Student: A lysine at the end of a helix stands out at this site, with both CDR1 and CDR2 of the starting nanobody reaching toward it. It belongs to a DUF721 domain-containing protein from Legionellales.

Target sequence: MDLMQTTYNKKTRATKLDPTPINQLINQGSLRTLLEKANDIHLLNQILITYLPDALKTFYQVANLRDGVLIIHTGTATHATLLRYHIPQLLQTIQKKYAKKSITEIKTCIKL

Starting nanobody: EVQLVESGGGLVQAGGSLRLSCVASGITFDDYPMAWYRQPPGNERDWVATIIDDNTFYADSVKGRFTVSRDNAKNTLYLQMNSLEPEDTATYYCWDIYNDIWGQGTLVTVSS

In silico complex, binder last:
Amino acid sequence: MDLMQTTYNKKTRATKLDPTPINQLINQGSLRTLLEKANDIHLLNQILITYLPDALKTFYQVANLRDGVLIIHTGTATHATLLRYHIPQLLQTIQKKYAKKSITEIKTCIKL
Amino acid sequence: EVQLVESGGGLVQAGGSLRLSCVASGITFDDYPMAWYRQPPGNERDWVATIIDDNTFYADSVKGRFTVSRDNAKNTLYLQMNSLEPEDTATYYCWDIYNDIWGQGTLVTVSS
Repeated sequence: MDLMQTTYNKKTRATKLDPTPINQLINQGSLRTLLEKANDIHLLNQILITYLPDALKTFYQVANLRDGVLIIHTGTATHATLLRYHIPQLLQTIQKKYAKKSITEIKTCIKL
Repeated sequence: EVQLVESGGGLVQAGGSLRLSCVASGITFDDYPMAWYRQPPGNERDWVATIIDDNTFYADSVKGRFTVSRDNAKNTLYLQMNSLEPEDTATYYCWDIYNDIWGQGTLVTVSS
């Protein structure tokens, strides 16, 4: 999980030295929004690691938060099924620990 | 109104130590997720450390040198920084993730 946190930071870090024209300074707002989303996903991964049982912690990654839906990737159908049994408690915990945005649903996606 | 105030920054020689504090007013800390970020001169904010309940998370670049902690009775989040390097020079911010509130920052300058 620490490697995923590091990867997020490295992959999402953008420089303000983009060589594009001045009219793309409006894109600094878009860059800021992208960086804020990366921070949110990073934190949500840390919450996931904190509250999943130890045996499960390494098989899941928060990939996105979209329209109140938290998207969690996993590698196998078995792990997707196992996560579903934990979702009610996990959703309740996330809602208590992360109030910045309303999260109403957790979905699993299998990604190889 | 809710405010976070960082303090403890300053000028320090490489190899030295500093302890940063972040004091909250207008709220009572519980076991809310809290984090430290830093913004090096001319760069974007980078994640440093997170505390969720009793669990701590660290960026690879500070692991083993920095320790995040908190004292809920004093509404204070701490960052103990040891073995400081010039690359640690930045403005350090605390983030109350639950309330989505940032402090104004405290400058740390590490001279070689």

Tutor: That is the target's Lys97, numbering each chain sequentially rather than by an antibody scheme. Nearby, CDR2 lies along the helix carrying the target's Gln46 and Tyr51, while CDR3 reaches the loop just after the lysine. All the structures here are computed, and every verdict on binding is a prediction drawn from a modelled interface, not a measurement.

Student: What happens with serine in place of the binder's Asp53, in CDR2?

Tutor: A large predicted loss. The aspartate hydrogen-bonds to the target's Tyr51 and forms a salt bridge with its Lys97. Serine is shorter and uncharged, so it probably cannot fill both roles, and the mutant has no reliable pose.

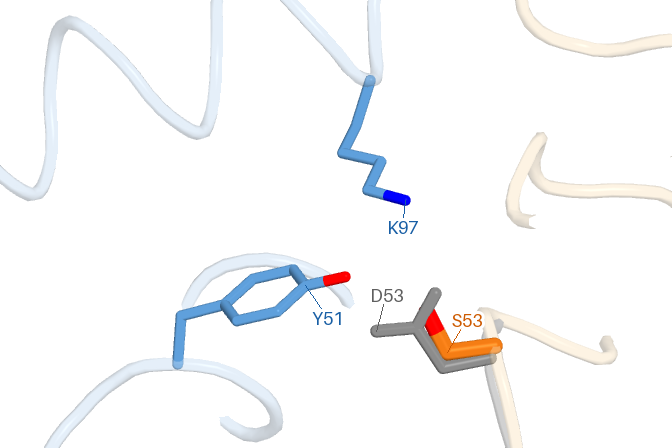
Serine in place of Asp53, overlaid on the earlier pose near Tyr51 and Lys97, with the old side chain gray, the new one orange and target residues blue. Here and below, any dashes link polar atoms that lie close in one sampled model; the text follows the consensus of the predictions, so the two can differ.

Student: And arginine in place of Asp53?

Tutor: It ranks far worse, again without a trustworthy pose. Arginine has plenty of reach, but it would bring a positive charge toward the target's positive Lys97, plausibly turning attraction into repulsion.

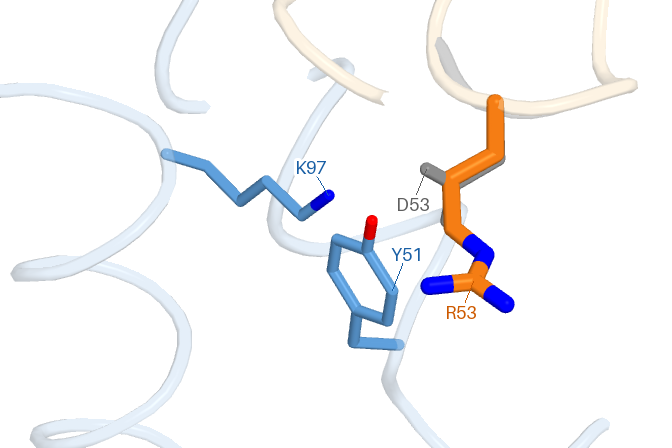
Arginine in place of Asp53, overlaid on the earlier pose beside the target's Tyr51 and Lys97.

Student: In CDR1, how does alanine in place of the binder's Pro33 fare?

Tutor: The predicted loss is large. Proline rests against the target's Lys97, whereas the alanine mutant cannot be placed with confidence. A lone methyl group may fill this spot too poorly, though the swap could also alter the loop's shape.

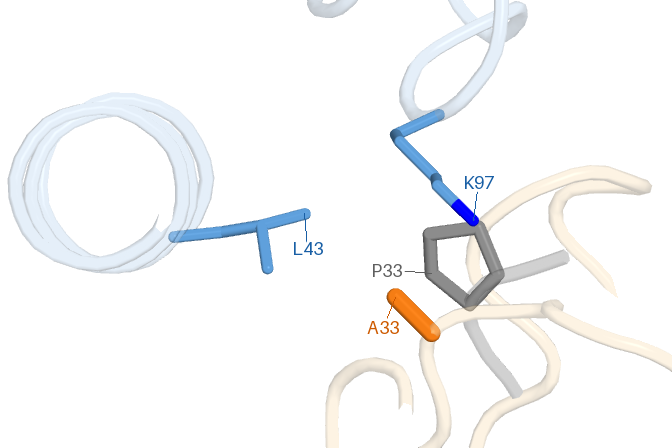
Alanine in place of Pro33, with the target's Leu43 and Lys97.

Student: What about serine in place of the binder's Tyr98, in CDR3?

Tutor: That is a predicted gain, and it becomes the best design so far. Tyrosine leaned on the target's Ala99. Serine instead hydrogen-bonds to the backbone of the target's Lys97, while its own backbone bonds to that of the target's Lys100.

The pose shifts as well. The binder's Asn55 gains a hydrogen bond to the target's Thr50, and its Trp95 settles against the target's Leu43 and Lys100, although its Glu44 leaves the target's Leu35. A small polar residue seems to let CDR3 fit more closely against the target's backbone.

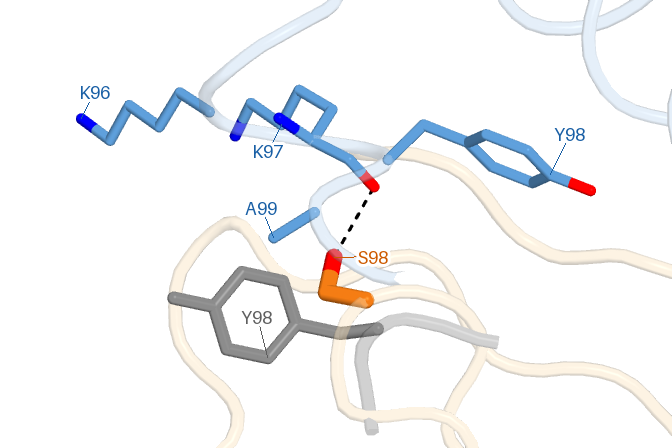
Serine in place of the binder's Tyr98, with the target's Lys96, Lys97, Tyr98 and Ala99.

Student: With Ser98 kept, what does glutamine in place of the binder's Ile52 do?

Tutor: The mutant ranks far worse than the best design so far. This CDR2 isoleucine nestles among the target's Gln46, Ile47, Thr50 and Tyr51. With glutamine no dependable pose emerges, perhaps because a polar amide is poorly suited to covering that patch of helix.

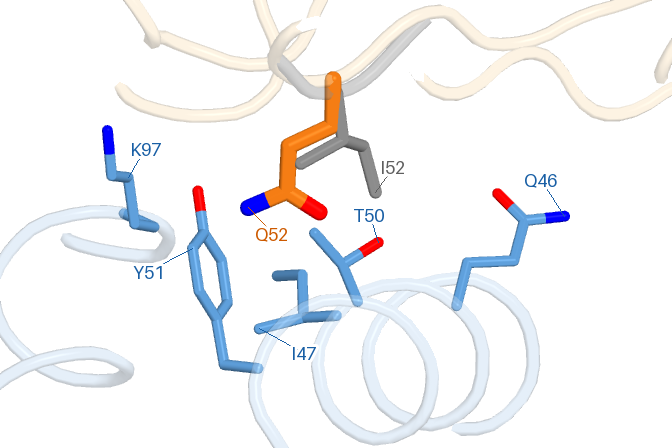
Glutamine in place of Ile52, overlaid on the earlier pose among the target's Gln46, Ile47, Thr50, Tyr51 and Lys97.

Student: And glutamate in place of Ile52?

Tutor: Another large predicted loss, with the pose unresolved. The target's Lys97 is nearby, but a possible charge partner apparently cannot make up for the isoleucine's packing. Burying a carboxylate is costly, and both swaps suggest that this spot prefers a hydrophobic side chain.

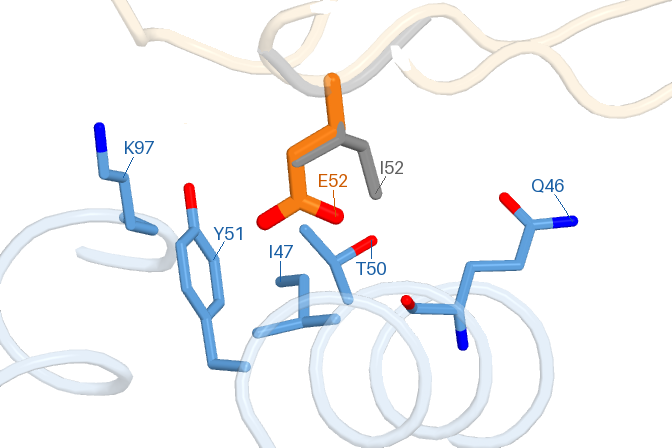
Glutamate in place of Ile52, overlaid on the earlier pose among the target's Gln46, Ile47, Thr50, Tyr51 and Lys97.

Student: How about valine in place of the binder's Thr50, also in CDR2?

Tutor: It ranks far worse. The threonine touches the target's Gln46 and hydrogen-bonds to it, while the valine mutant has no convincing placement. Valine has nearly the same shape, with a methyl replacing the hydroxyl, which points to the hydrogen bond as the important part.

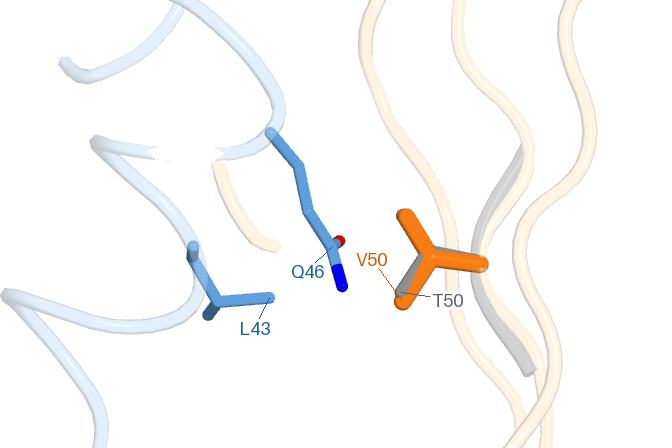
Valine in place of the binder's Thr50, overlaid on the earlier pose near the target's Leu43 and Gln46.

Student: What comes of threonine in place of the binder's Asp53?

Tutor: A large predicted loss follows. In the best design so far, the aspartate lies against the target's Tyr51 and hydrogen-bonds to it, but the threonine mutant's pose is uncertain. As with serine, a neutral hydroxyl seems a poor substitute for a carboxylate.

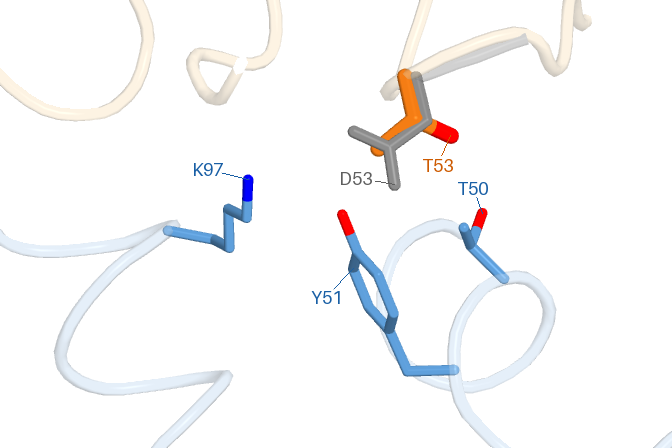
Threonine in place of Asp53, overlaid on the earlier pose near the target's Thr50, Tyr51 and Lys97.

Student: And glycine in place of the binder's Thr50?

Tutor: That too ranks far worse and yields no reliable pose. Glycine has no side chain to touch the target's Gln46 or bond with it, and its flexibility may also loosen the start of CDR2.

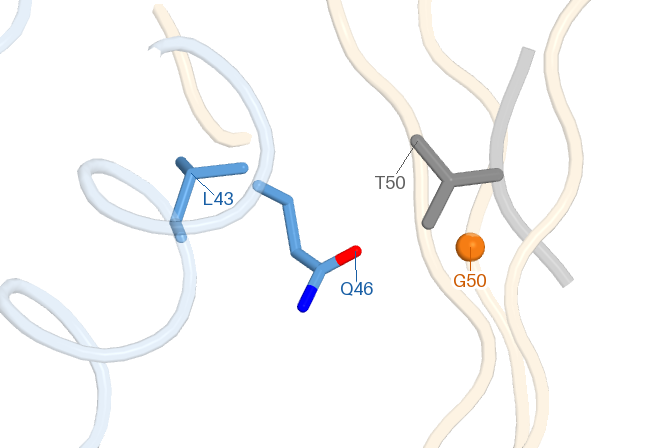
Glycine in place of the binder's Thr50, with the target's Leu43 and Gln46.

Student: What does threonine in place of the binder's Pro33 bring?

Tutor: A predicted gain, so Thr33 joins Ser98 in the best design so far. Threonine only grazes the target's Lys97, where proline packed against it, so its own contact does not explain the result.

Elsewhere, the backbones of binder residues Ile97 and Ser98 gain hydrogen bonds to those of the target's Ala99 and Lys97, respectively. The binder's Asp100 also meets that alanine, while its Asp53 stops packing on the target's Tyr51. The benefit may come indirectly, through the seating of CDR3. Given the alanine result, merely removing proline is not enough.

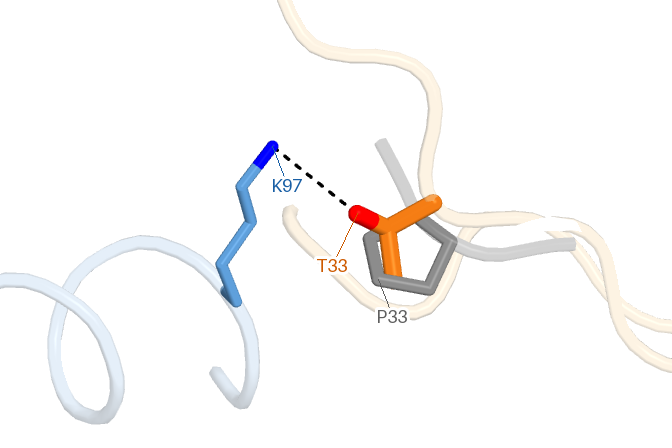
Threonine in place of Pro33, beside the target's Lys97.

Student: In CDR3, how does glutamate in place of the binder's Asp100 rank?

Tutor: Far worse. Aspartate sits against the target's Ala99 and Lys100. Glutamate forms a salt bridge with that lysine, but leaves the alanine and comes close to the target's negatively charged Glu36. The binder also loses the hydrogen bonds from its Ile97 backbone and Asn55, along with Trp95's contact with the lysine. Repulsion and a disturbed fit probably outweigh the new salt bridge.

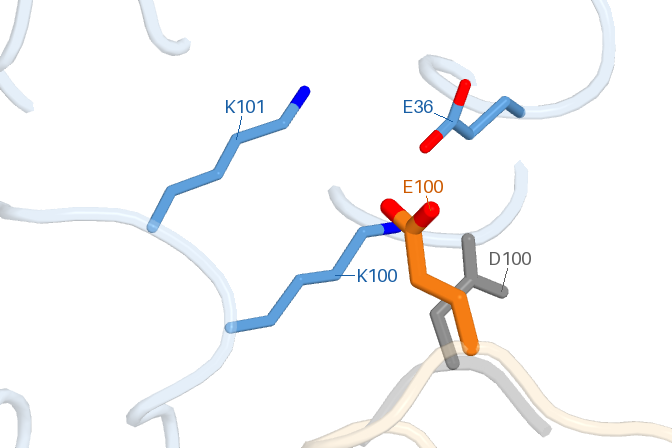
Glutamate in place of Asp100, with the old binder overlaid on the new pose near the target's Glu36, Lys100 and Lys101.

Student: What about valine in place of the binder's Ile97?

Tutor: This one is a predicted loss. Isoleucine touches the target's Leu43 and Tyr98, and its backbone bonds to the target's Ala99. Valine keeps only the tyrosine contact, and hydrogen bonds from the binder's Asn55 and Ser98 backbone disappear too. One carbon shorter, it seems unable to span the gap between helix and loop.

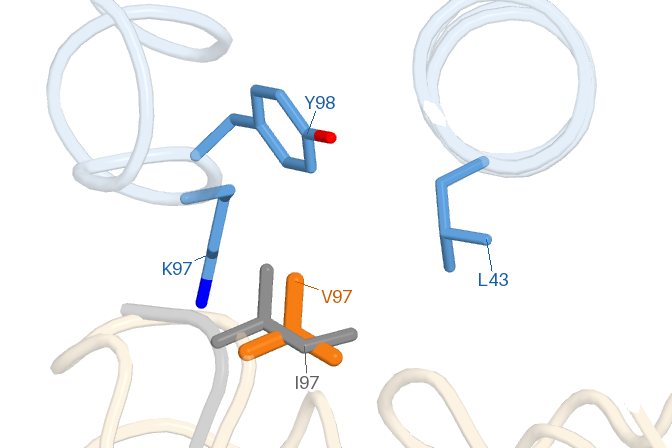
Valine in place of the binder's Ile97, with the target's Leu43, Lys97 and Tyr98.

Student: And arginine in place of the binder's Tyr32, in CDR1?

Tutor: The mutant ranks worse. Either side chain merely brushes the target's Lys97, so direct contacts offer little explanation. The binder's Asn55 and Ser98 backbone each lose a hydrogen bond, suggesting an indirect effect on the fit.

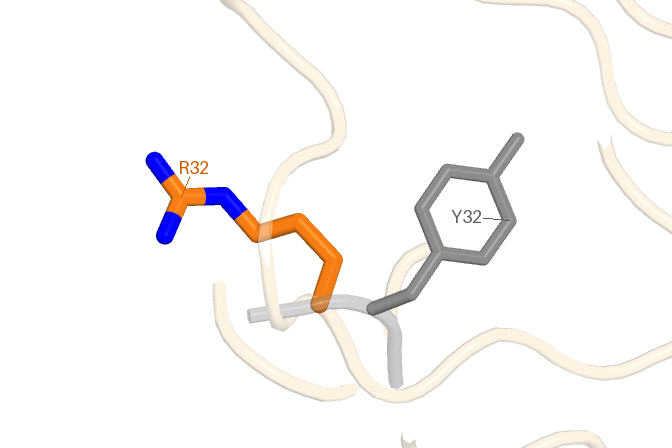
Arginine in place of Tyr32, with no target residue close enough to be drawn.

Student: How does glutamate in place of the binder's Asp53 compare?

Tutor: It ranks about the same, so Asp53 stays. Glutamate preserves the hydrogen bond to the target's Tyr51 and the salt bridge with its Lys97, and adds packing against the target's Thr50 and Tyr51. Set beside serine, threonine and arginine, this suggests that the carboxylate matters more than the exact length.

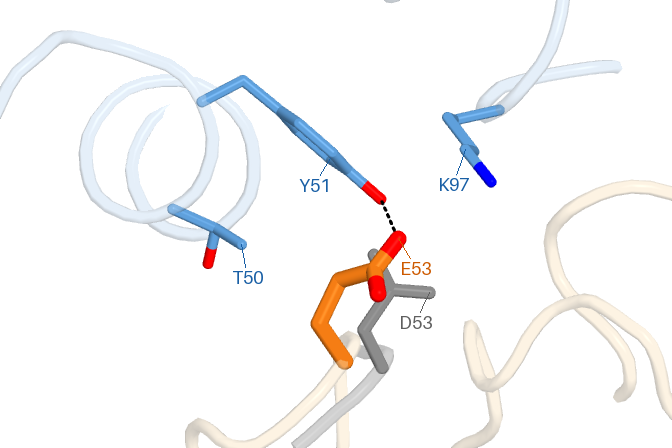
Glutamate in place of Asp53, with the target's Thr50, Tyr51 and Lys97.

Student: What about isoleucine in place of the binder's Thr50?

Tutor: The prediction is a large loss, with no credible pose. Like valine and glycine, isoleucine lacks the hydroxyl that bonds to the target's Gln46, and extra hydrophobic bulk apparently cannot replace it.

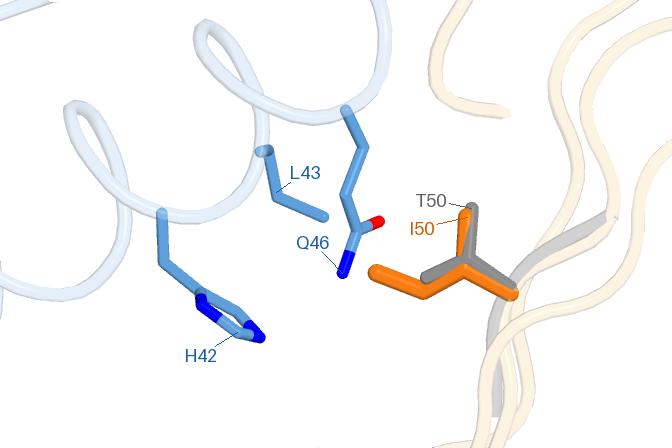
Isoleucine in place of the binder's Thr50, overlaid on the earlier pose near the target's His42, Leu43 and Gln46.

Student: Now that Thr33 is present, what does tyrosine in place of the binder's Ser98 do?

Tutor: Restoring it ranks far worse. Serine's packing and hydrogen bonds with the target's Lys97 give way to a contact with its Ala99. The binder's Asp100 gains a salt bridge with the target's Lys100, but its Trp95 leaves that lysine, and its Asn55 and Ile97 lose their hydrogen bonds. This supports the idea that a bulky ring hinders close pairing of the loops.

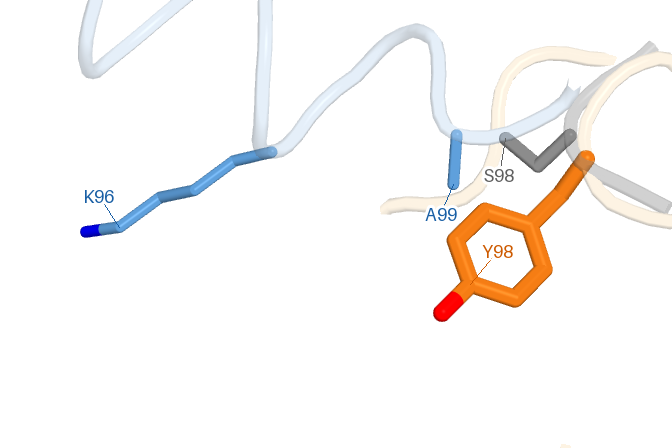
Tyrosine in place of Ser98, with the old binder overlaid on the new pose near the target's Lys96 and Ala99.

Student: In CDR2, what about leucine in place of the binder's Phe57?

Tutor: That gives a predicted loss. Phenylalanine lies against the target's Gln46, and leucine touches both Gln46 and Ile49, but the pose shifts. The binder's Thr33 and Ile52 gain contacts with the target's Lys97, while hydrogen bonds from its Tyr37 to the target's Asn39 and from its Asn55 to the target's Thr50 vanish. The flat ring may help hold the nanobody at a favorable angle.

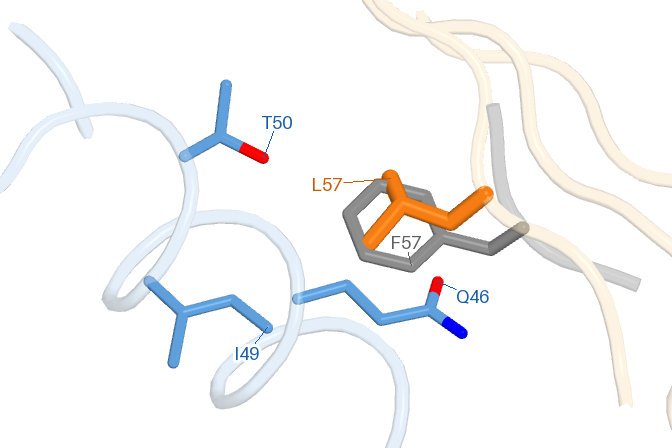
Leucine in place of Phe57, with the target's Gln46, Ile49 and Thr50.

Student: And leucine in place of the binder's Ile97?

Tutor: It ranks better and is carried forward. Leucine keeps the contacts with the target's Leu43 and Tyr98 and the backbone bond to its Ala99, while the binder's Asp53 regains packing on the target's Tyr51. So little changes that the contacts hardly explain the gain. Leucine is as large as isoleucine but branches farther out, which may fit the gap better.

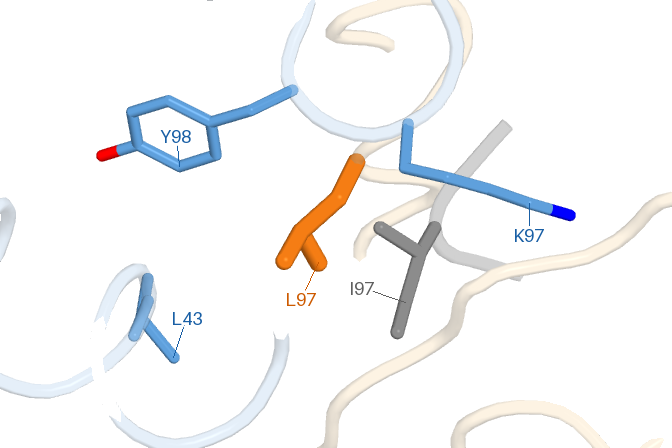
Leucine in place of the binder's Ile97, with the target's Leu43, Lys97 and Tyr98.

Student: Which design comes out best overall?

Tutor: The one combining Thr33, Leu97 and Ser98. It ranks far better than the starting nanobody, and its interface is predicted with confidence.

Final nanobody: EVQLVESGGGLVQAGGSLRLSCVASGITFDDYTMAWYRQPPGNERDWVATIIDDNTFYADSVKGRFTVSRDNAKNTLYLQMNSLEPEDTATYYCWDLSNDIWGQGTLVTVSS

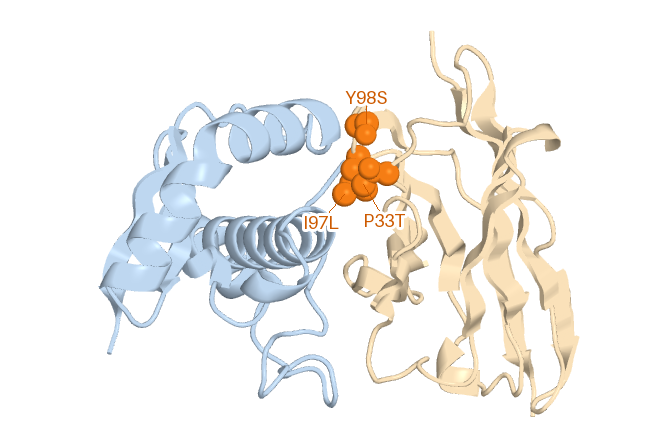
The final complex, with the target pale blue, the binder pale orange and the side chains that differ from the start as orange spheres.

Student: So what does this target want from a binder?

Tutor: In CDR2, the predictions favor threonine at 50 to hydrogen-bond with the target's Gln46, hydrophobic isoleucine at 52 against the helix, and phenylalanine over leucine at 57. At 53 they favor either acidic residue, facing the target's Tyr51 and Lys97.

In CDR3, they favor leucine at 97, reaching the target's Leu43 and Tyr98, and a small serine at 98 that lets the backbones pair. In CDR1, threonine is preferred at 33. The binder's Tyr37, Trp47, Asn55 and Trp95 also contribute modelled contacts, as do salt bridges from its Asp31 to the target's Lys96 and from its Glu44 to the target's Arg32, though none of these positions is varied.

The predictions argue against removing the hydroxyl at binder position 50, making 52 polar or losing the negative charge at 53. They also disfavor arginine at 32, alanine at 33, a shorter side chain at 97, a bulky ring at 98, and a longer acid at 100 that approaches the target's Glu36.